Reading the interface between a minibinder and a nucleotidyltransferase family protein

The target, a nucleotidyltransferase family protein from Azonexaceae: MKAPSERVAYGLPLSDLKRILAVLAQEPAIRRVILFGSRAKWNFRNGSDIDLCLEAPALDPGKVSRLASDLDDLLLPWKIDLILRHEIQHPGLVDHIQRVGIPLVIGMAAAQ

The starting binder, 88 residues long: SPMSAEEVRRNLAEIKETYEEVLRRIEEKGLASDEDFQEFGEIINALMVLLEEVPEDAPEERRELEELIEDLHKSARREAEKKRGRSQ

Folding the sequences together gives this model.
């Protein structure tokens, strides 16, 4: 692999993380992408999943499957799990994401 | 609009101070809290945003940012391992 200048964030090459965020940025209904799970808690392994919570109240839940398919088409070695913030029914998971979740920048400046 | 190298250096210095403060706070407590880990992540996000703004003619600032991201990863992983506990 490895160019000496390859950088990582959350155990992921920055180039791969940018590709993931670029796919999500194509969906205007997504307001925020929040990393959670083992990578947000810093106890991940090389093959750990990438757990992403989408703040997207206007997004049709059926379109989440399309986003997942687009991410799979990137052919990355990690499973990317997407959940919609507004569809989470367990208050404990909501509290967990609020406590340990790390918002990722998807190319949206302070334009809101 | 790209930042100047001087603006990058100024922002990097501020982020370094925040990072050092988080490390001091963890040392005083002995173990990192969930909030400390979240703050490590927020610092990495700030560095990633700044890295996108580094002009092409500022390679030293780029390298310094990259090294800090790596150092922060090492610190976060070390603190997470301490929290899991280990014998020996």
């Amino acid at each position: 692999m490895k160019a000496p200048s390859e950088r990582v964030a959350y155990g992921l090459p920055l180039s791969d993380l940018k590709r993931i965020l670029a796919v999500l940025a194509q969906e205007p209904a997504i307001r925020r992408v929040i990393l959670f799970g083992s990578r947000a808690k810093w106890n991940f392994r090389n093959g750990s999943d990438i757990d992403l919570c989408l703040e997207a109240p206007a997004l049709d839940p059926g379109k989440v499957s399309r986003l997942a398919s687009d991410l799979d088409d990137l052919l990355l070695p990690w499973k990317i799990d997407l959940i919609l913030r507004h569809e989470i029914q367990h208050p404990g998971l909501v509290d967990h994401i609020q406590r340990v979740g790390i918002p990722l920048v998807i190319g949206m400046a302070a334009a809101q | 609009s790209p930042m100047s190298a001087e603006e990058v250096r100024r922002n990097l210095a501020e982020i370094k101070e925040t990072y050092e403060e988080v490390l001091r706070r963890i040392e005083e407590k002995g173990l990192a809290s969930d909030e400390d880990f979240q703050e490590f992540g927020e610092i990495i996000n700030a560095l990633m945003v700044l890295l996108e703004e580094v002009p092409e003619d500022a390679p030293e600032e780029r390298r310094e940012l990259e090294e800090l991201i790596e150092d922060l990863h090492k610190s976060a992983r070390r603190e997470a391992e301490k929290k899991r506990g280990r014998s020996q």

The site combines target loops (R7 to G11, W42 to F44, G101 to L104) with helical residues such as L14, K18, R99 and V105. The binder meets it with helices 2 and 3. All structures and binding changes here come from computational prediction, with nothing measured in the lab. Every mutation is in the binder, and each variant is compared with its parent, the best design so far.

Variant 1. G41V adds a side chain in helix 2, where the glycine backbone hydrogen-bonds to target Y10. When it is introduced, the predicted complex is weaker. No reliable pose emerges, but a branched side chain probably obstructs this close backbone approach.

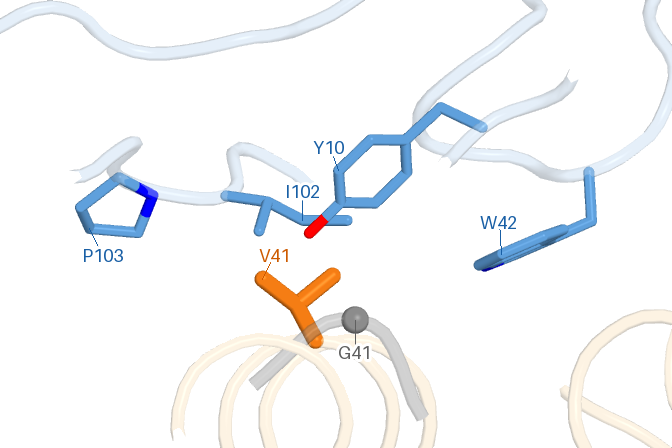
G41V overlaid on the parent's pose near target Y10, W42 and P103, with the old residue gray, the new one orange and target residues blue. In every panel, a dashed line is a polar contact in that particular model; only those that persist from model to model count as bonds in the text.

Variant 2. Q38D replaces a helix 2 glutamine that hydrogen-bonds to the backbone of target Q98, R99 and G101 and rests against V100. Swapped into the parent, it is predicted to impair binding. The binder's placement becomes uncertain. Aspartate is shorter and lacks the amide's hydrogen-bond donor, which may explain the loss.

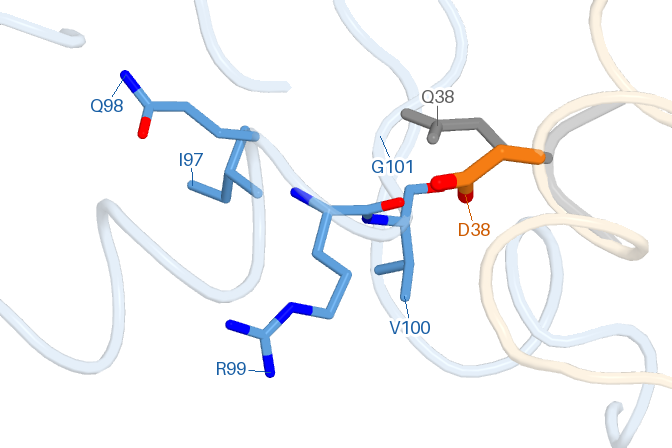
Q38D overlaid on the parent's pose beside target I97 to G101.

Variant 3. F37Q, F40R and R62W come together. In helix 2, F37 lies against target W42 and F40 has no steady partner; R62, in helix 3, sits near the like-charged target R7. The set leaves the predicted hold looser, with no dependable pose. Losing aromatic packing may outweigh any relief of charge repulsion, but the effects cannot be separated.

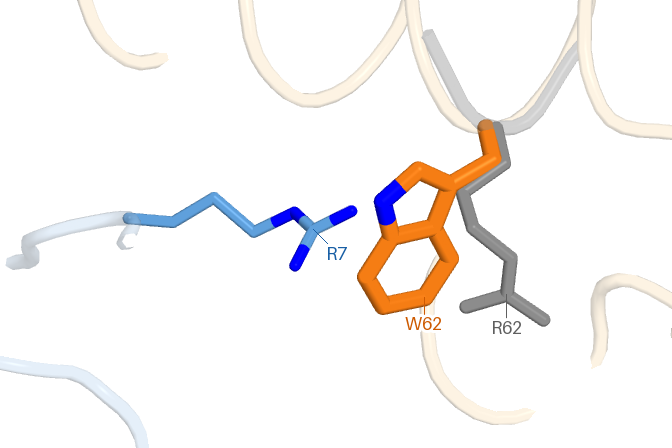
R62W overlaid on the parent's pose near target R7.

Variant 4. H73Y alters a helix 3 histidine that touches target V8, A9, Y10 and W42 and hydrogen-bonds to the G11 backbone. According to the prediction, this variant binds worse than the parent. Its docking is uncertain; the larger ring may fit poorly against the loop.

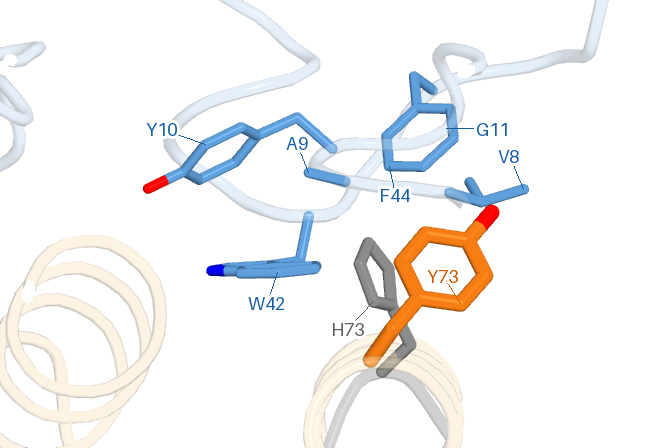
H73Y with target V8 to G11, W42 and F44.

Variant 5. G41Y, I44Y and E66D change the glycine bonded to target Y10, a helix 2 isoleucine against target Y10 and W42, and a helix 3 glutamate salt-bridged to target R7. With these mutations, the modelled hold loosens and no clear pose remains. Crowding at position 41 would agree with G41V, although any of the mutations could contribute.

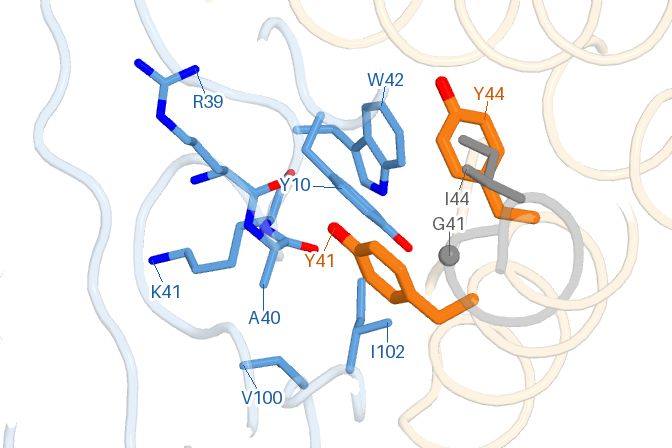
G41Y and I44Y overlaid on the parent's pose near target Y10, W42 and I102.

Variant 6. Q38G removes the side chain that bonds to the backbone of target Q98, R99 and G101. When it is introduced, the computed complex is weaker, and its arrangement is uncertain. Glycine and aspartate both lack glutamine's reach and amide, suggesting that these features matter.

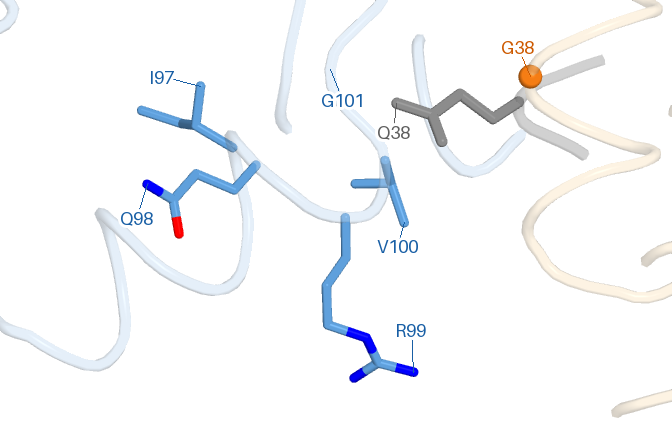
Q38G beside target I97 to G101.

Variant 7. H73I puts a nonpolar residue in place of the histidine bonded to the target G11 backbone. In the parent, this swap is expected to impair binding. No trustworthy pose results, possibly because isoleucine cannot hydrogen-bond to the loop through its side chain.

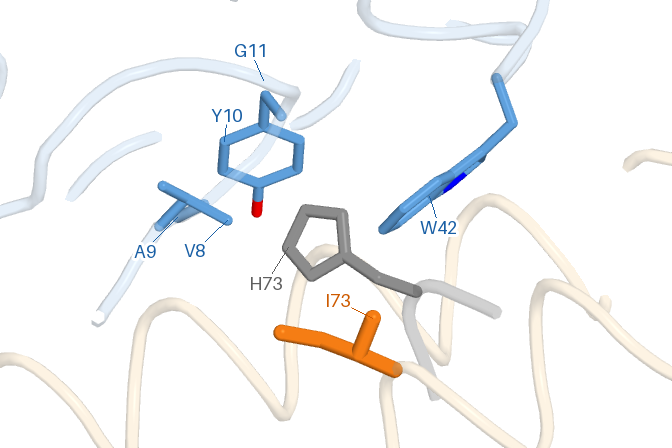
H73I with target V8 to G11 and W42.

Variant 8. I44L moves the branch point of the side chain lying against target Y10 and W42. It leaves the predicted hold much tighter, and this variant becomes the parent. L44 keeps those partners and also reaches target A9, while binder L72 now touches target W42. The two residues are isomers, so the gain probably comes from a better-fitting shape.

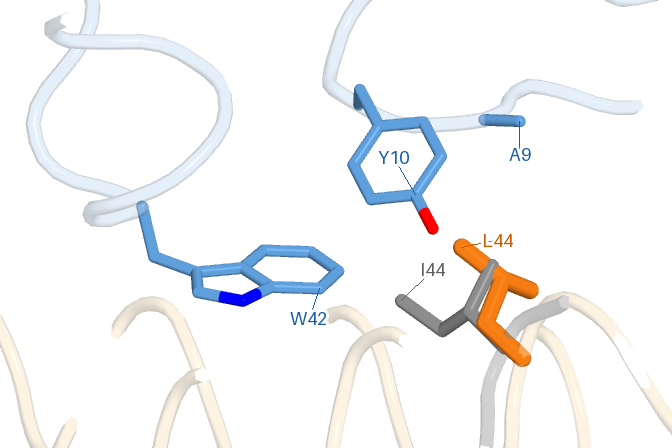
I44L among target A9, Y10 and W42.

Variant 9. A80G removes a helix 3 methyl group that touches target W42. According to the prediction, the variant binds far worse than the parent, with no reliable pose. Glycine may both sacrifice that packing and destabilize the helix.

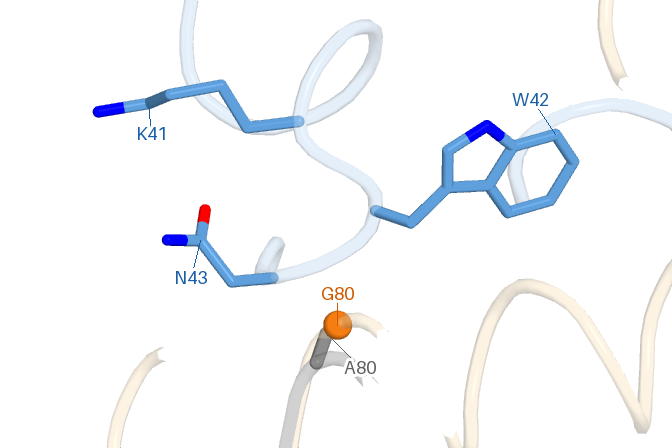
A80G near target K41, W42 and N43.

Variant 10. R77L replaces a helix 3 arginine that lies against target W42 and F44 and hydrogen-bonds to their backbone. With leucine, the modelled hold loosens. L77 still touches both residues but bonds to neither, and binder F37 loses its backbone hydrogen bond to target W42. Nonpolar contact alone appears insufficient.

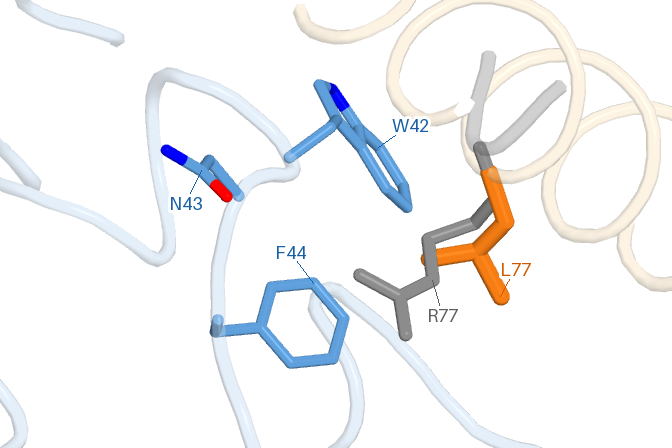
R77L beside target W42, N43 and F44.

Variant 11. R77K keeps the positive charge of the arginine that engages target W42 and F44. When lysine is introduced, the predicted complex is weaker. K77 retains packing and a backbone hydrogen bond with target F44 but loses W42. Arginine's broad guanidinium group probably spans the loop in a way that a single amine cannot.

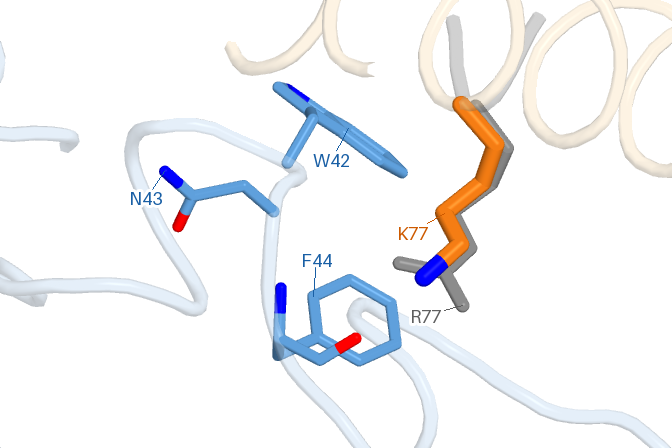
R77K beside target W42, N43 and F44.

Variant 12. H73Q changes the histidine that, in the current parent, only rests against target W42. Swapped in, it is predicted to boost binding greatly, and it is carried forward. Q73 keeps that contact and hydrogen-bonds to the backbone of target V8 and Y10, although binder L72 no longer touches target W42. A slim, flexible amide seems to suit this loop better than histidine, tyrosine or isoleucine.

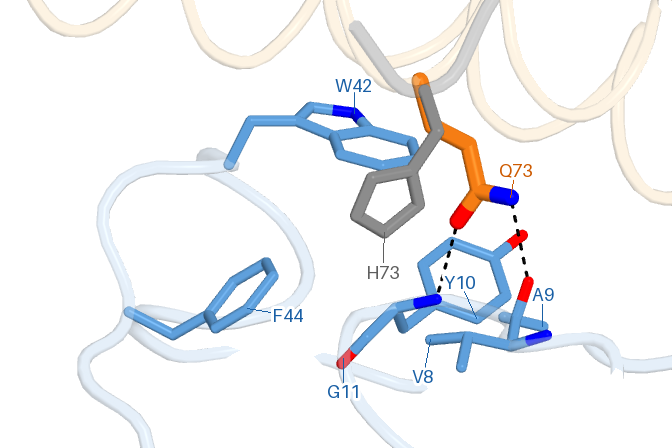
H73Q with target V8 to G11, W42 and F44.

Variant 13. R77H substitutes a ring for the arginine lying along target W42 and F44. It leaves the computed hold looser than the parent's. H77 keeps only a hydrogen bond to the target W42 backbone. Like leucine and lysine, it reproduces just part of what arginine does, which likely accounts for the decline.

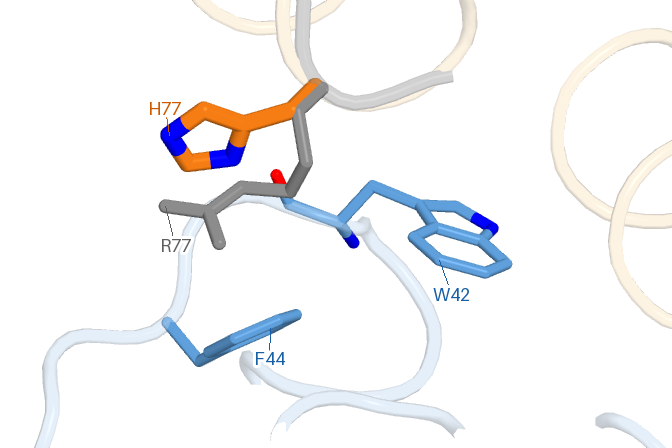
R77H beside target W42 and F44.

Variant 14. Y19F removes a hydroxyl from a helix 1 residue with no steady target contact. According to the prediction, the variant binds about as well as the parent, which is retained. F19 also stays off the interface. Binder E52 loses its contact with target M108, apparently at little cost.

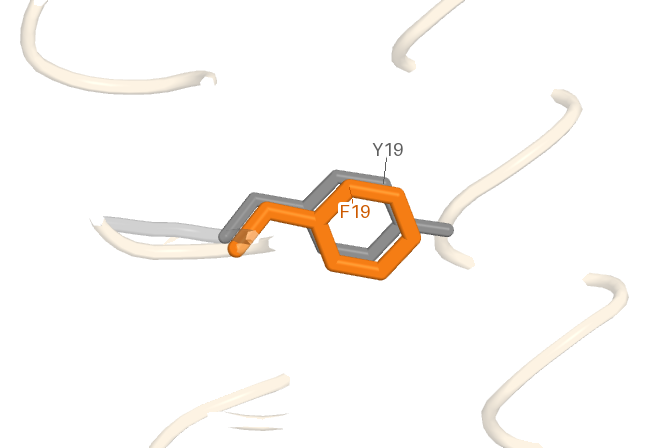
Y19F, with no target residue close enough to be drawn.

Variant 15. E35A, M48I and E81N are combined. M48, in helix 2, touches target A9 and M108; E35 (helix 2) and E81 (helix 3) have no steady target partners. With these mutations, the predicted hold tightens, and all three pass into the new parent. I48 now lies against target L14 and I106, while A35 and N81 remain without partners. Binder R84 gains a hydrogen bond to the target N43 backbone, and binder E66 loses its salt bridge to target R7. Better nonpolar packing is plausible, but no mutation can be credited alone.

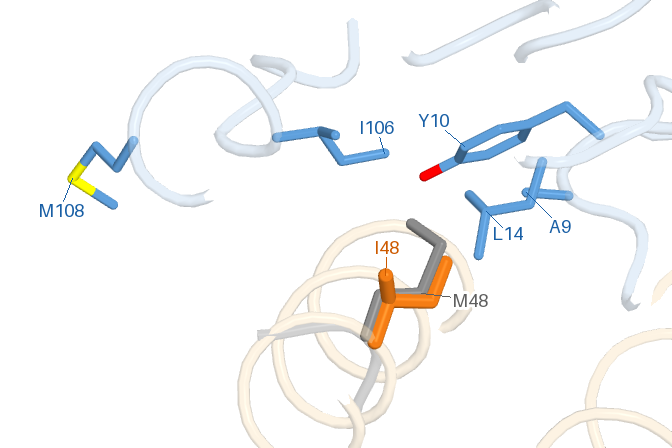
M48I among target A9, Y10, L14, I106 and M108.

Variant 16. V49I, E52T and A80F are made together. In helix 2, V49 grazes target V105 and E52 forms a salt bridge with target K18; A80 sits against target W42 and N43. When they are introduced, the predicted complex is far weaker and has no dependable pose. The missing charge or crowding at position 80 could be responsible. Alongside A80G, this hints that alanine is the size that fits.

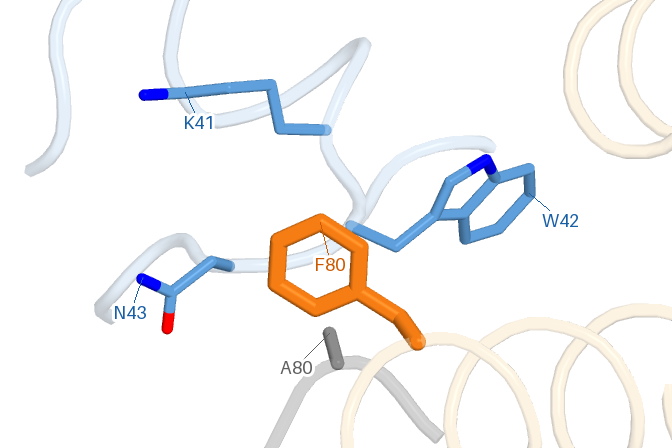
A80F near target K41, W42 and N43.

Variant 17. Q38M, F40L and R84K alter the glutamine bonded to the backbone of target Q98, R99 and G101, a phenylalanine now touching target W42, and the helix 3 arginine bonded to target N43. Swapped into the parent, they impair predicted binding. M38 merely touches target R99, while L40 and K84 have no steady partners. Binder F37 loses its hydrogen bond to target W42, binder L44 leaves target A9, and the salt bridge to target R7 passes from binder E70 to E66. Losing the amide at 38 fits the earlier results there, though it is not isolated.

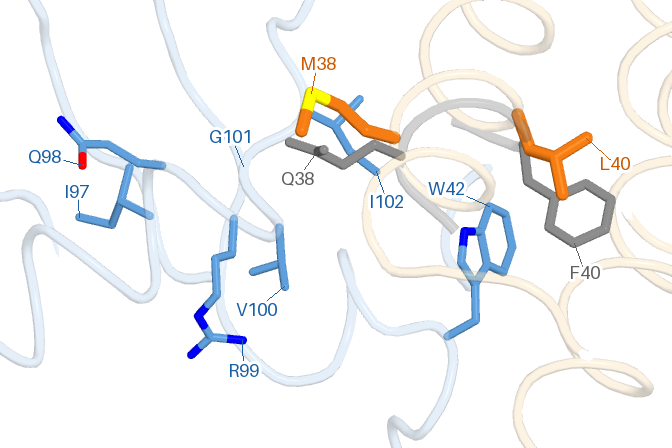
Q38M and F40L with target W42 and I97 to I102.

Variant 18. Q73R replaces the glutamine that bonds to the backbone of target V8 and Y10 and touches target W42. It leaves the modelled hold much looser, with no reliable pose. Arginine may be too long for this spot, and its charge could be unwelcome near target R7.

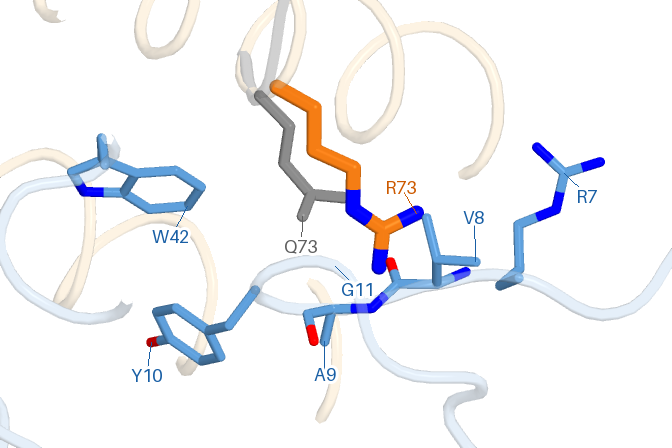
Q73R overlaid on the parent's pose near target R7 to G11 and W42.

The best design is variant 15, which carries E35A, I44L, M48I, H73Q and E81N. Its interface is confidently modelled, and it is predicted to bind far better than the starting design.

Its sequence: SPMSAEEVRRNLAEIKETYEEVLRRIEEKGLASDADFQEFGEILNALIVLLEEVPEDAPEERRELEELIEDLQKSARREANKKRGRSQ

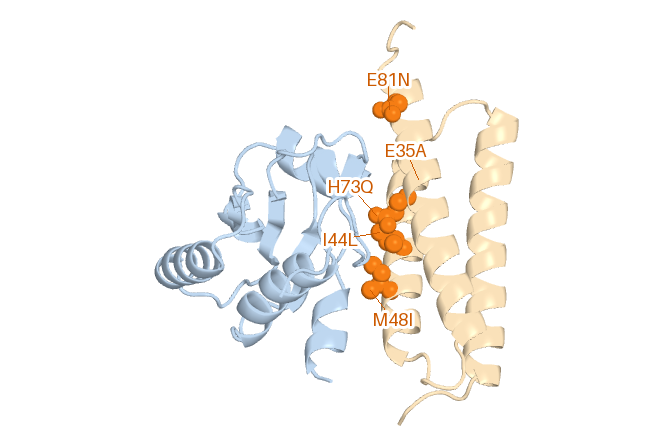
The final complex, with the target pale blue, the binder pale orange and side chains that differ from the start as orange spheres.

The predictions favor a binder that surrounds target W42 and hydrogen-bonds to the exposed backbone nearby. Binder F37, F40, L44, A76 and A80 supply nonpolar packing around that tryptophan, with leucine preferred over isoleucine at 44 and alanine over glycine at 80. Glycine at 41 allows a close approach to target Y10.

The favored polar residues are glutamine at 38 for the backbone of target Q98, R99 and G101, glutamine at 73 for that of V8 and Y10, and arginine at 77 for that of W42 and F44. Binder I48 against target L14 and I106, hydrogen bonds from binder N45 and R84, and salt bridges from binder D34, E52 and E70 to target R99, K18 and R7 complete the modelled interface, though none is tested alone.

The predictions argue against adding bulk at 41 and probably at 80, giving up the amide at 38, placing aromatic, branched or long positively charged side chains at 73, and replacing the arginine at 77, even with lysine.